# Reshaping a nanobody against a MADF domain

Our starting design is a nanobody of 118 residues, and it has no settled way of sitting on its target, a MADF domain-containing protein from Neoptera. The structures and binding effects here are all computed, not measured, and could be mistaken.

The target: MANLIKFGSTEVFKFIEIYRSHECLWDTSNQNYKNRDMRNAALSSFAEELGIDGFGPKEITTKIKNIRSQYLQEKKKIRASTGTGSSTEDVYHPKLQWFNLLDSFLVASAEPRTTCSNLVS

The starting nanobody: QVQLQESGGGLVQAGGSLRLSCAASGTISSRSDMGWYRQAPGKERELVAGITSEGPWAYADSVKSRFTISRDNAKNTVYLQMNSLKPEDTAVYYCAAYVYNRKFKEYWGQGTQVTVSS

Predicted starting complex, target first:
């Protein structure tokens, strides 16, 4: 029973809402995005806000990675369904219930603008 | 003090419609992500529909195409239009908001009862 915390829809959505509130953990334009001390402080706050015994910064980091991986997989399915003469009725609709919530903030931050501040200067 | 106030619940016949309202106080801005949840007796609370400042982001599979979440930013109010109601939709419906103002906070309304009779 031990190592999986059961996340129902309420817990997953709360997790994602807290994630969204810690911009340095996902917004590449955030001034603290590459600041390890600030990211670690954000993960500690995240753990306190989540309030799940035994679910600390390590577990949160892993959950974020898993959620982002699932999100990217859904994005790939959508792109594949739109690139081959598909009608809008044939476009893949994500099965991931929280996909649109993630898409509302991760698309803007996930654009390949990582190049502008790191490459051009 | 009350931050979220639900209204619009009641008794309705199967196949009927109801519109729930959730009025938010000024501390909960029109940019806050908000949602409708429900809890039937003996069941876990579940998300019914969610909305961001950019529009609806999710519906539970069981309500898809029958329920519509919307927001009137001028009134700081979120709505749930429930059409083609079924007895299985009987539950207490809760409004929730997620606010970040230096620290994350979640707010819940007190709930409104929806009862769908056959």
């Amino acid at each position: 029973m031990a190592n999986l915390i059961k996340f129902g829809s309420t817990e997953v959505f709360k997790f994602i809402e807290i994630y969204r509130s810690h911009e340095c953990l996902w917004d590449t334009s955030n001034q603290n995005y590459k600041n390890r001390d600030m990211r670690n402080a954000a993960l500690s706050s995240f753990a306190e806000e989540l309030g799940i015994d035994g679910f600390g910064p390590k577990e949160i980091t892993t959950k974020i990675k898993n959620i982002r991986s699932q999100y990217l997989q859904e994005k790939k399915k959508i792109r594949a369904s739109t690139g081959t003469g598909s009608s809008t009725e044939d476009v893949y609709h994500p099965k991931l219930q929280w996909f649109n919530l993630l898409d509302s903030f991760l698309v803007a931050s996930a654009e390949p603008r990582t190049t502008c501040s790191n490459l051009v200067s | 003090q009350v931050q979220l106030q639900e209204s619009g619940g009641g008794l309705v016949q199967a196949g009927g419609s109801l519109r729930l309202s959730c009025a938010a106080s000024g501390t909960i801005s029109s940019r806050s992500d908000m949602g409708w949840y429900r809890q039937a007796p003996g069941k876990e609370r579940e998300l019914v529909a969610g909305i961001t400042s950019e529009g609806p982001w999710a519906y539970a599979d069981s309500v898809k195409s029958r329920f519509t979440i919307s927001r009137d930013n001028a009134k700081n109010t979120v709505y749930l239009q429930m059409n083609s109601l079924k007895p299985e939709d009987t539950a207490v419906y809760y409004c929730a908001a997620y606010v970040y103002n230096r620290k994350f906070k979640e707010y819940w309304g007190q709930g409104t009862q929806v009862t769908v009779s056959s």

Numbering runs sequentially along each chain, with no antibody scheme. Every round changes the working design, our best nanobody so far, whose binding loops are CDR1, CDR2 and CDR3.

## Methionine 34 to leucine, threonine 52 to asparagine, lysine 103 to arginine

We make one change in each loop, at positions with no reliable contacts. What is the predicted effect on binding?

Decline. The nanobody still has no dependable placement, so contacts cannot tell us why. We keep the starting design.

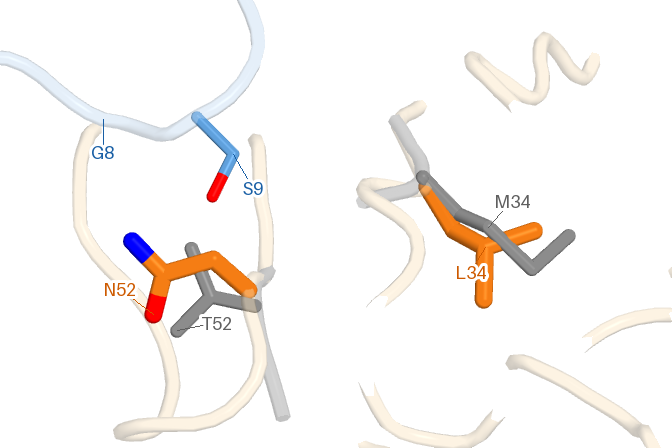
Threonine 52 to asparagine and methionine 34 to leucine, with the old binder laid onto the new pose, old side chains gray, new ones orange, and target Gly8 and Ser9 blue. The close-ups each come from a single predicted structure, whose polar contacts are dashed; the discussion ignores those that don't recur across predictions.

## Alanine 58 to methionine

Ala58 in CDR2, also without a known partner, gets a long, flexible, nonpolar side chain. Is predicted binding better, or not?

It is worse. The placement stays uncertain and offers no explanation, and we drop the change.

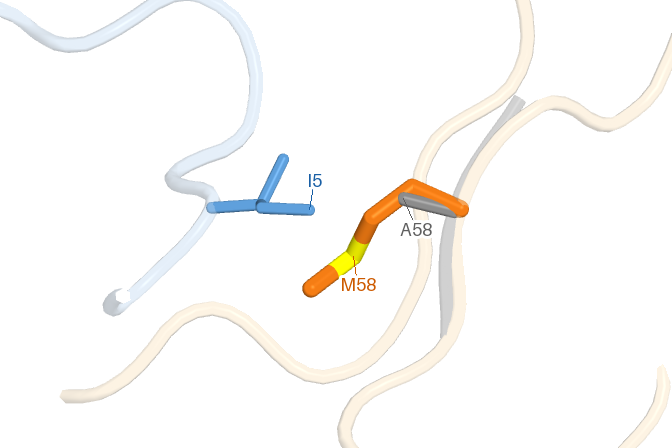
Alanine 58 to methionine, with the old binder laid onto the new pose and target Ile5 drawn.

## Proline 56 to alanine, tryptophan 57 to threonine, alanine 58 to methionine

The same methionine now comes with changes to two CDR2 neighbours, which also lack defined contacts. Does the set raise, lower or preserve predicted binding?

It raises it greatly, and this becomes the working design. The nanobody takes a definite position, with its Met58 nestled among target Ser9, Val12, Phe13, Gln97, Trp98 and Leu101, a largely nonpolar patch well suited to methionine. Ala56 and Thr57 only graze the target around Asn100 and Leu101.

Since methionine alone did not help, removing the rigid proline or bulky tryptophan may let it reach this patch, but the credit belongs to the set.

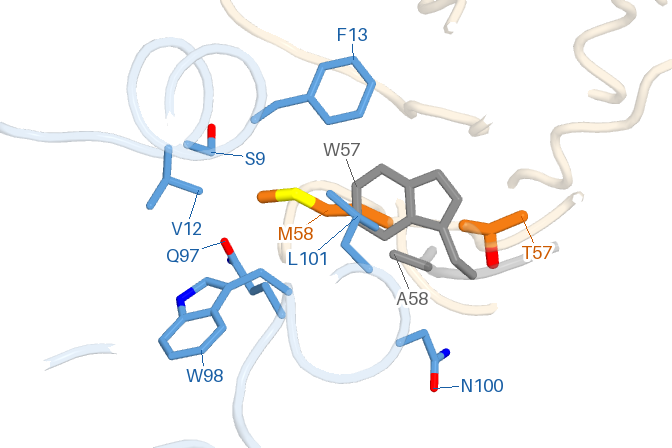
Tryptophan 57 to threonine and alanine 58 to methionine, with target Ser9, Val12, Phe13, Gln97, Trp98, Asn100 and Leu101.

## Isoleucine 51 to phenylalanine

Ile51 in CDR2 just brushes target Phe13. With an aromatic ring here, is modelled binding tighter, looser or the same?

Far looser, and the nanobody loses its clear placement. Perhaps the ring crowds the base of the loop. Isoleucine stays.

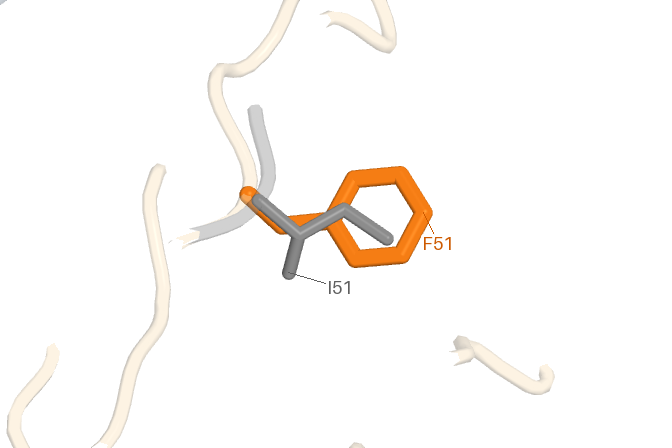
Isoleucine 51 to phenylalanine, with the variant laid onto the earlier design's pose.

## Threonine 52 to proline

Next door, Thr52 lightly touches target Glu17, Arg20 and Leu101. Which word describes proline's predicted effect on binding?

Decline, and a steep one, leaving no trustworthy pose. Proline restricts the backbone and removes its amide hydrogen, which may distort CDR2. We discard it.

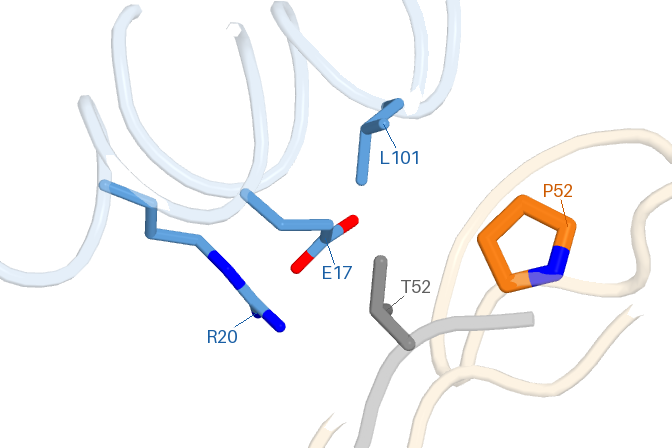
Threonine 52 to proline, with target Glu17, Arg20 and Leu101.

## Serine 53 to phenylalanine, threonine 57 to valine, tyrosine 98 to asparagine

In CDR2, Ser53 grazes target Arg20, and Thr57 skims target Gln97, Asn100 and Leu101. Tyr98 in CDR3 rests against target Phe13 and Lys14. Is binding expected to be better after all three changes?

No, much worse, and the placement becomes uncertain. Losing the tyrosine ring is a plausible cause, though we cannot separate the changes. None is kept.

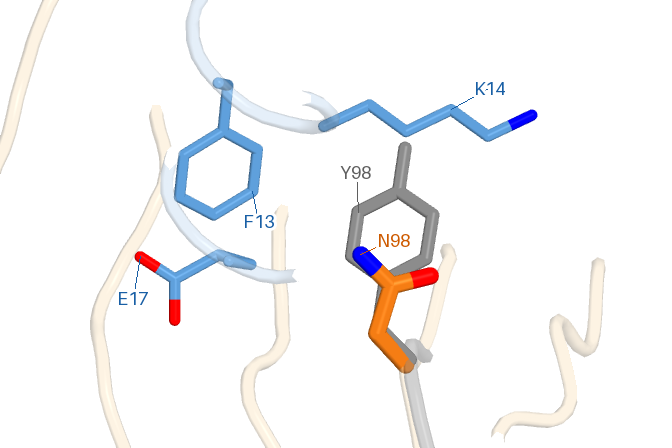
Tyrosine 98 to asparagine, with the variant laid onto the earlier pose beside target Phe13, Lys14 and Glu17.

## Aspartate 33 to alanine

Asp33 in CDR1 forms a salt bridge with target Arg20 while lying against target Glu17, which shares its negative charge. Does trimming it to alanine raise, lower or preserve computed binding?

It raises it by a wide margin, and we carry alanine forward. Ala33 still meets Glu17, and the nanobody's Arg31 gains a salt bridge to target Glu23. Relief from repulsion probably outweighs the lost bridge to Arg20, so judge a charge by all its neighbours.

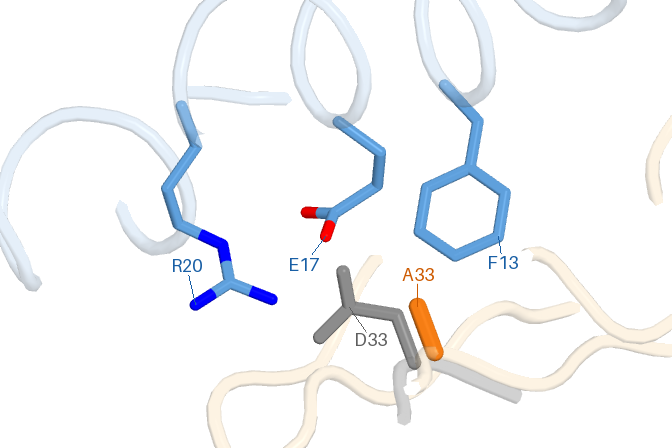
Aspartate 33 to alanine, with target Phe13, Glu17 and Arg20.

## Methionine 34 to leucine

Met34 in CDR1 has only a glancing contact with target Phe13. What is your verdict on leucine by itself: tighter, looser or the same?

About the same, by prediction. Leucine makes the same faint contact, so either nonpolar residue seems to serve. We retain methionine.

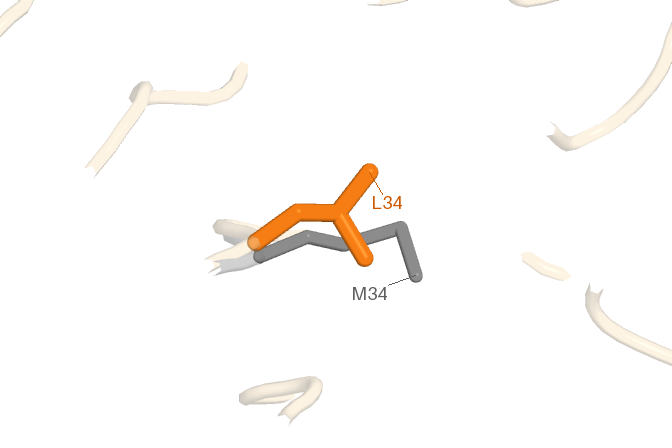
Methionine 34 to leucine in the nanobody.

## Phenylalanine 104 to leucine

Phe104 in CDR3 lies across target Lys14, Glu17, Ile18 and Glu49, and its backbone hydrogen-bonds to Glu49. What effect is leucine predicted to have?

None, or nearly so. Leucine loses Lys14 but keeps the rest, while the nanobody's Lys103 gains a salt bridge to target Glu48 and leans on Glu49. These shifts may offset each other. Phenylalanine stays.

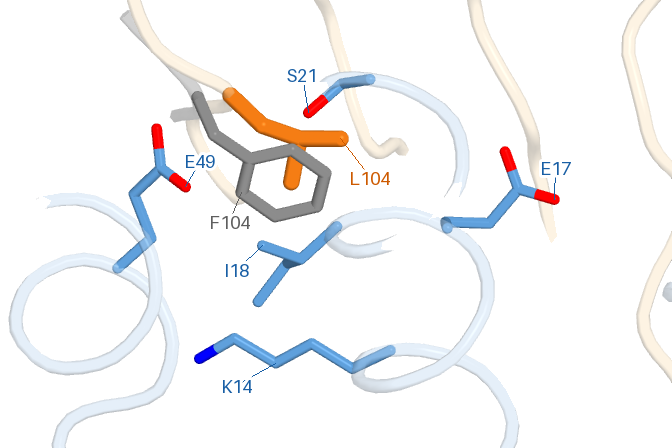
Phenylalanine 104 to leucine, with target Lys14, Glu17, Ile18, Ser21 and Glu49.

## Isoleucine 51 to threonine

We return to Ile51, at the fringe of target Phe13, with a smaller, more polar residue. Is predicted binding better, or not?

No better, essentially unchanged, so isoleucine remains. Threonine brushes Phe13 too. The nanobody adds a backbone hydrogen bond from Ser32 to target Arg20, and contacts from Ala33 and Ala56 to target Phe13 and Leu101 respectively, without evident benefit. Threonine branches as isoleucine does, which may be why it fits where phenylalanine did not.

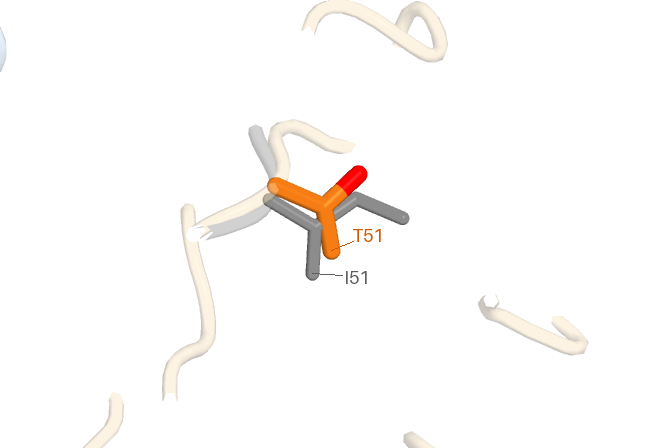
Isoleucine 51 to threonine in the nanobody.

## Alanine 33 to leucine, glycine 50 to alanine, phenylalanine 104 to tyrosine

Ala33 sits against target Glu17, Gly50 in CDR2 grazes target Phe13, and Phe104 covers the patch around target Ile18. Does enlarging all three raise, lower or preserve modelled binding?

It lowers it sharply, and no reliable pose remains. Crowding is a reasonable guess, but we cannot say at which position. We keep none of them.

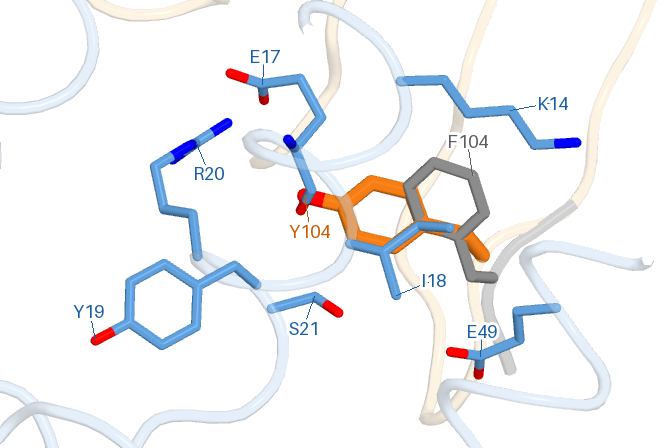
Phenylalanine 104 to tyrosine, with the variant laid onto the earlier pose near target residues including Lys14, Glu17, Ile18 and Glu49.

## Tyrosine 59 to histidine

Tyr59 in CDR2 only just reaches target Gln97. With histidine's smaller ring, is predicted binding tighter, looser or the same?

Much the same. Histidine touches Gln97 just as lightly, suggesting that neither ring contributes much to the interface. Tyrosine stays.

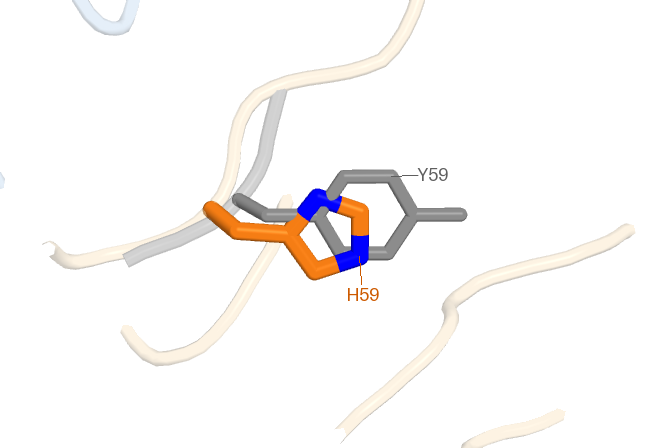
Tyrosine 59 to histidine in the nanobody.

## Arginine 31 to lysine

Arg31 in CDR1 pairs its charge with target Glu23, and its backbone hydrogen-bonds to target Arg20. What verdict gives the computed consequence of lysine?

None, roughly speaking. Lys31 holds no steady contact with the target, while the nanobody's Thr52 settles against target Leu101. Either that compensates, or arginine's contacts are worth less than they look. The working design is unchanged.

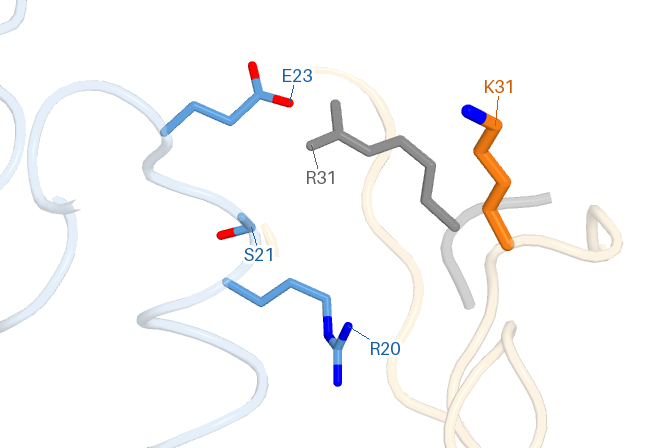
Arginine 31 to lysine, with target Arg20, Ser21 and Glu23.

## Alanine 56 to valine

Ala56 in CDR2 now rests on target Asn100. Is binding expected to be better with the bulkier valine?

No, about equal. Valine reaches target Leu101 as well, but the nanobody loses the bridge from Arg31 to target Glu23 and the contact from Met58 to target Ser9. The trade appears even, and we keep alanine.

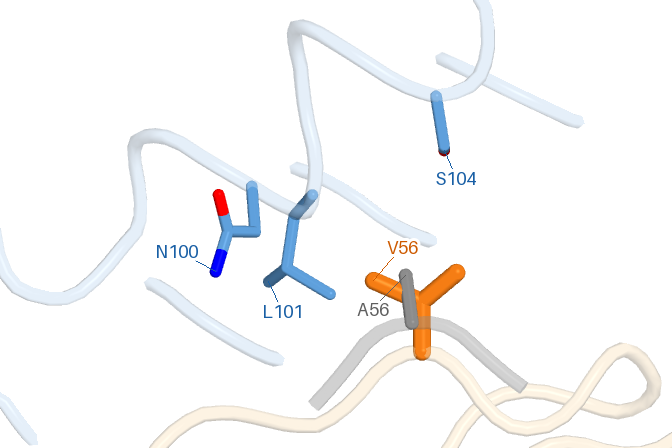
Alanine 56 to valine, with target Asn100, Leu101 and Ser104.

## Alanine 33 to lysine

Ala33 lies against the target's negatively charged Glu17. Does a positive lysine raise, lower or preserve predicted binding?

It lowers it greatly. Lys33 still contacts Glu17 but brings its charge close to target Arg20. The nanobody's Arg31 also loses its bridge to target Glu23, although Lys103 gains one to target Glu48.

Compare aspartate at this position. The target presents opposite charges side by side, so either sign probably meets repulsion. Small, neutral alanine avoids both conflicts, and it stays.

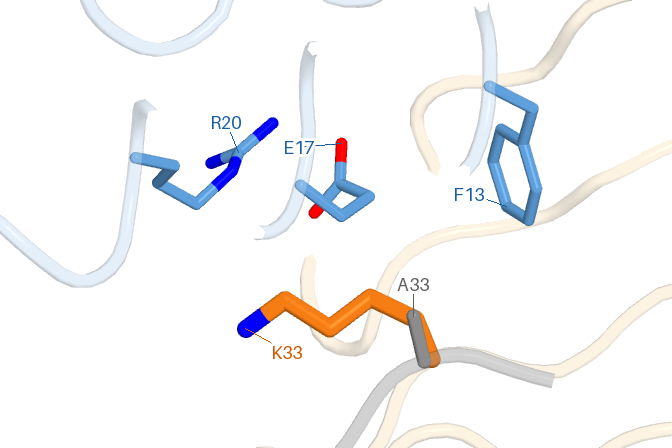
Alanine 33 to lysine, with target Phe13, Glu17 and Arg20.

## Glycine 35 to glutamine, serine 53 to methionine, glutamate 54 to asparagine

Gly35 in CDR1 skims target Phe13. In CDR2, Ser53 grazes target Arg20 and Glu54 forms a salt bridge with it. After these changes, is modelled binding tighter, looser or the same?

Looser, so we drop the set. Gln35 presses on Phe13, Met53 finds no steady partner, and Asn54 merely brushes target Ser104. Elsewhere, the nanobody's Ala33 gains contact with Phe13, and its Tyr98 replaces Phe104 against target Glu17. The lost salt bridge is a likely contributor, though this round does not isolate it.

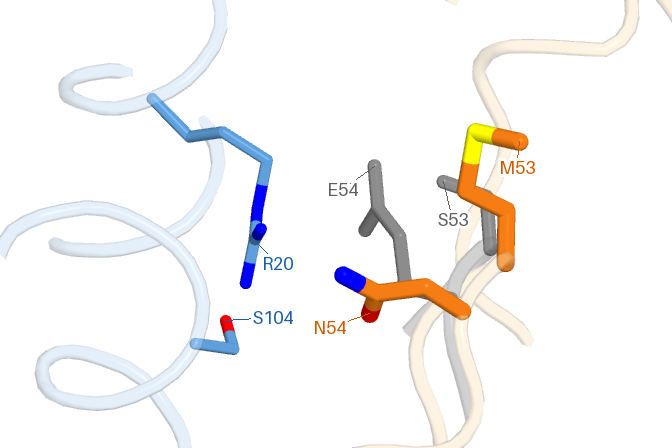
Glutamate 54 to asparagine and serine 53 to methionine, with target Arg20 and Ser104.

## Serine 53 to threonine, tyrosine 59 to isoleucine, phenylalanine 104 to leucine

Ser53 and Tyr59 lightly touch target Arg20 and Gln97 respectively, while Phe104 spans target Lys14, Glu17, Ile18 and Glu49. What is the predicted effect?

None, to a close approximation. Thr53 has no steady contact, Ile59 still grazes Gln97, and Leu104 again gives up only Lys14. The nanobody's Lys103 engages target Glu48 and Glu49, and its Ala56 reaches target Leu101. Those gains may balance two lost links, from Arg31 to target Glu23 and from Asp61 to target Gln97. The working design stands.

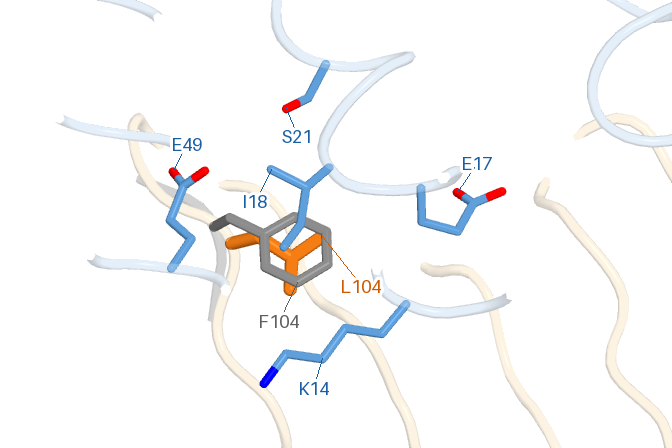
Phenylalanine 104 to leucine, shown with target Lys14, Glu17, Ile18, Ser21 and Glu49.

## Threonine 52 to asparagine

Thr52 in CDR2 makes only faint contact with target Glu17 and Leu101. Is predicted binding better with asparagine, or not?

Better, yes, and we adopt it. Asn52 hydrogen-bonds to target Glu17 and Ser104 and fits against Glu17 and Leu101. The nanobody's Glu54 and Ala56 also meet Ser104 and Leu101 respectively, and its Lys103 bridges to target Glu48.

The amide probably reaches polar partners that threonine's shorter side chain misses, without adding a charge. This change was also in the unsuccessful first round, but there it had two companions and no established interface to build on.

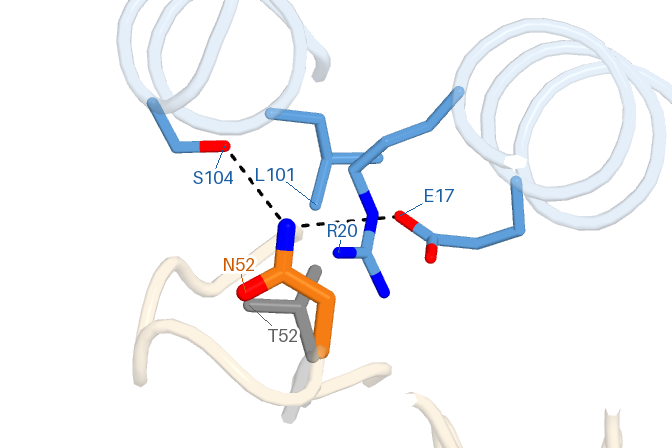
Threonine 52 to asparagine, with target Glu17, Arg20, Leu101 and Ser104.

## Lysine 103 to arginine

Lys103 in CDR3 now holds that salt bridge with target Glu48. What is the verdict on arginine: tighter, looser or the same?

About the same, as computed. Arginine forms the same bridge, so either positive side chain seems adequate. We keep lysine.

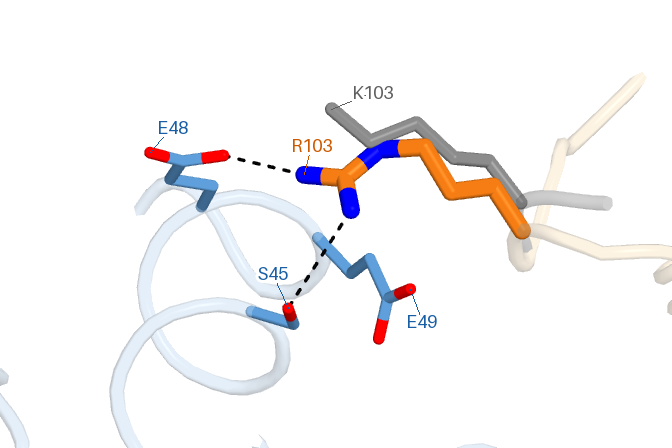
Lysine 103 to arginine, with target Ser45, Glu48 and Glu49.

## What this target wants

The best design overall is the one made by changing threonine 52 to asparagine in the working design: QVQLQESGGGLVQAGGSLRLSCAASGTISSRSAMGWYRQAPGKERELVAGINSEGATMYADSVKSRFTISRDNAKNTVYLQMNSLKPEDTAVYYCAAYVYNRKFKEYWGQGTQVTVSS

It also carries aspartate 33 to alanine, proline 56 to alanine, tryptophan 57 to threonine and alanine 58 to methionine. It is predicted to bind far better than the start, with a well-defined placement on a mostly helical face of the target.

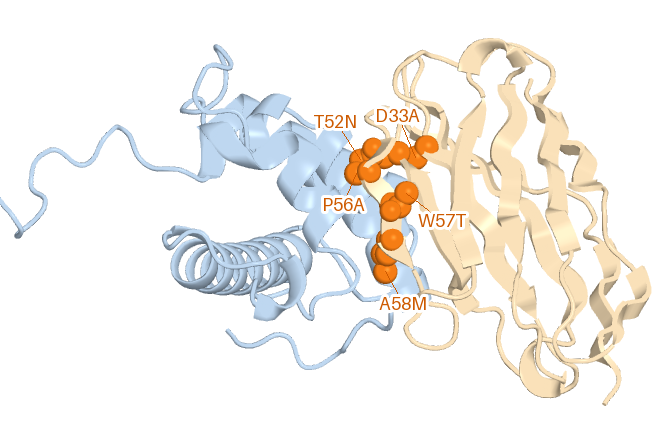
The whole final complex, with the target pale blue, the nanobody pale orange and the side chains that differ from the start as orange spheres.

So what do the predictions favor? First, they favor nonpolar cover around target Phe13. The nanobody's Met58 fills the patch running to target Trp98 and Leu101, helping only when accompanied by the changes at 56 and 57, while its Tyr98 and framework Leu47 also meet Phe13. Position 104 covers target Ile18 with either phenylalanine or leucine.

Second, they favor neutral side chains facing target Glu17: a small one at 33 and a hydrogen-bonding amide at 52. The nanobody's charges sit where they have clear partners, with Glu54, Glu106, Lys103 and Arg31 pairing with target Arg20, Lys14, Glu48 and Glu23 respectively. The last two bridges come and go with little predicted effect.

The predictions argue against a charge of either sign at 33, a bulky ring at 51 and proline at 52. Less firmly, because those changes came in groups, they discourage giving up Tyr98 or Glu54, or enlarging positions 33, 50 and 104 together.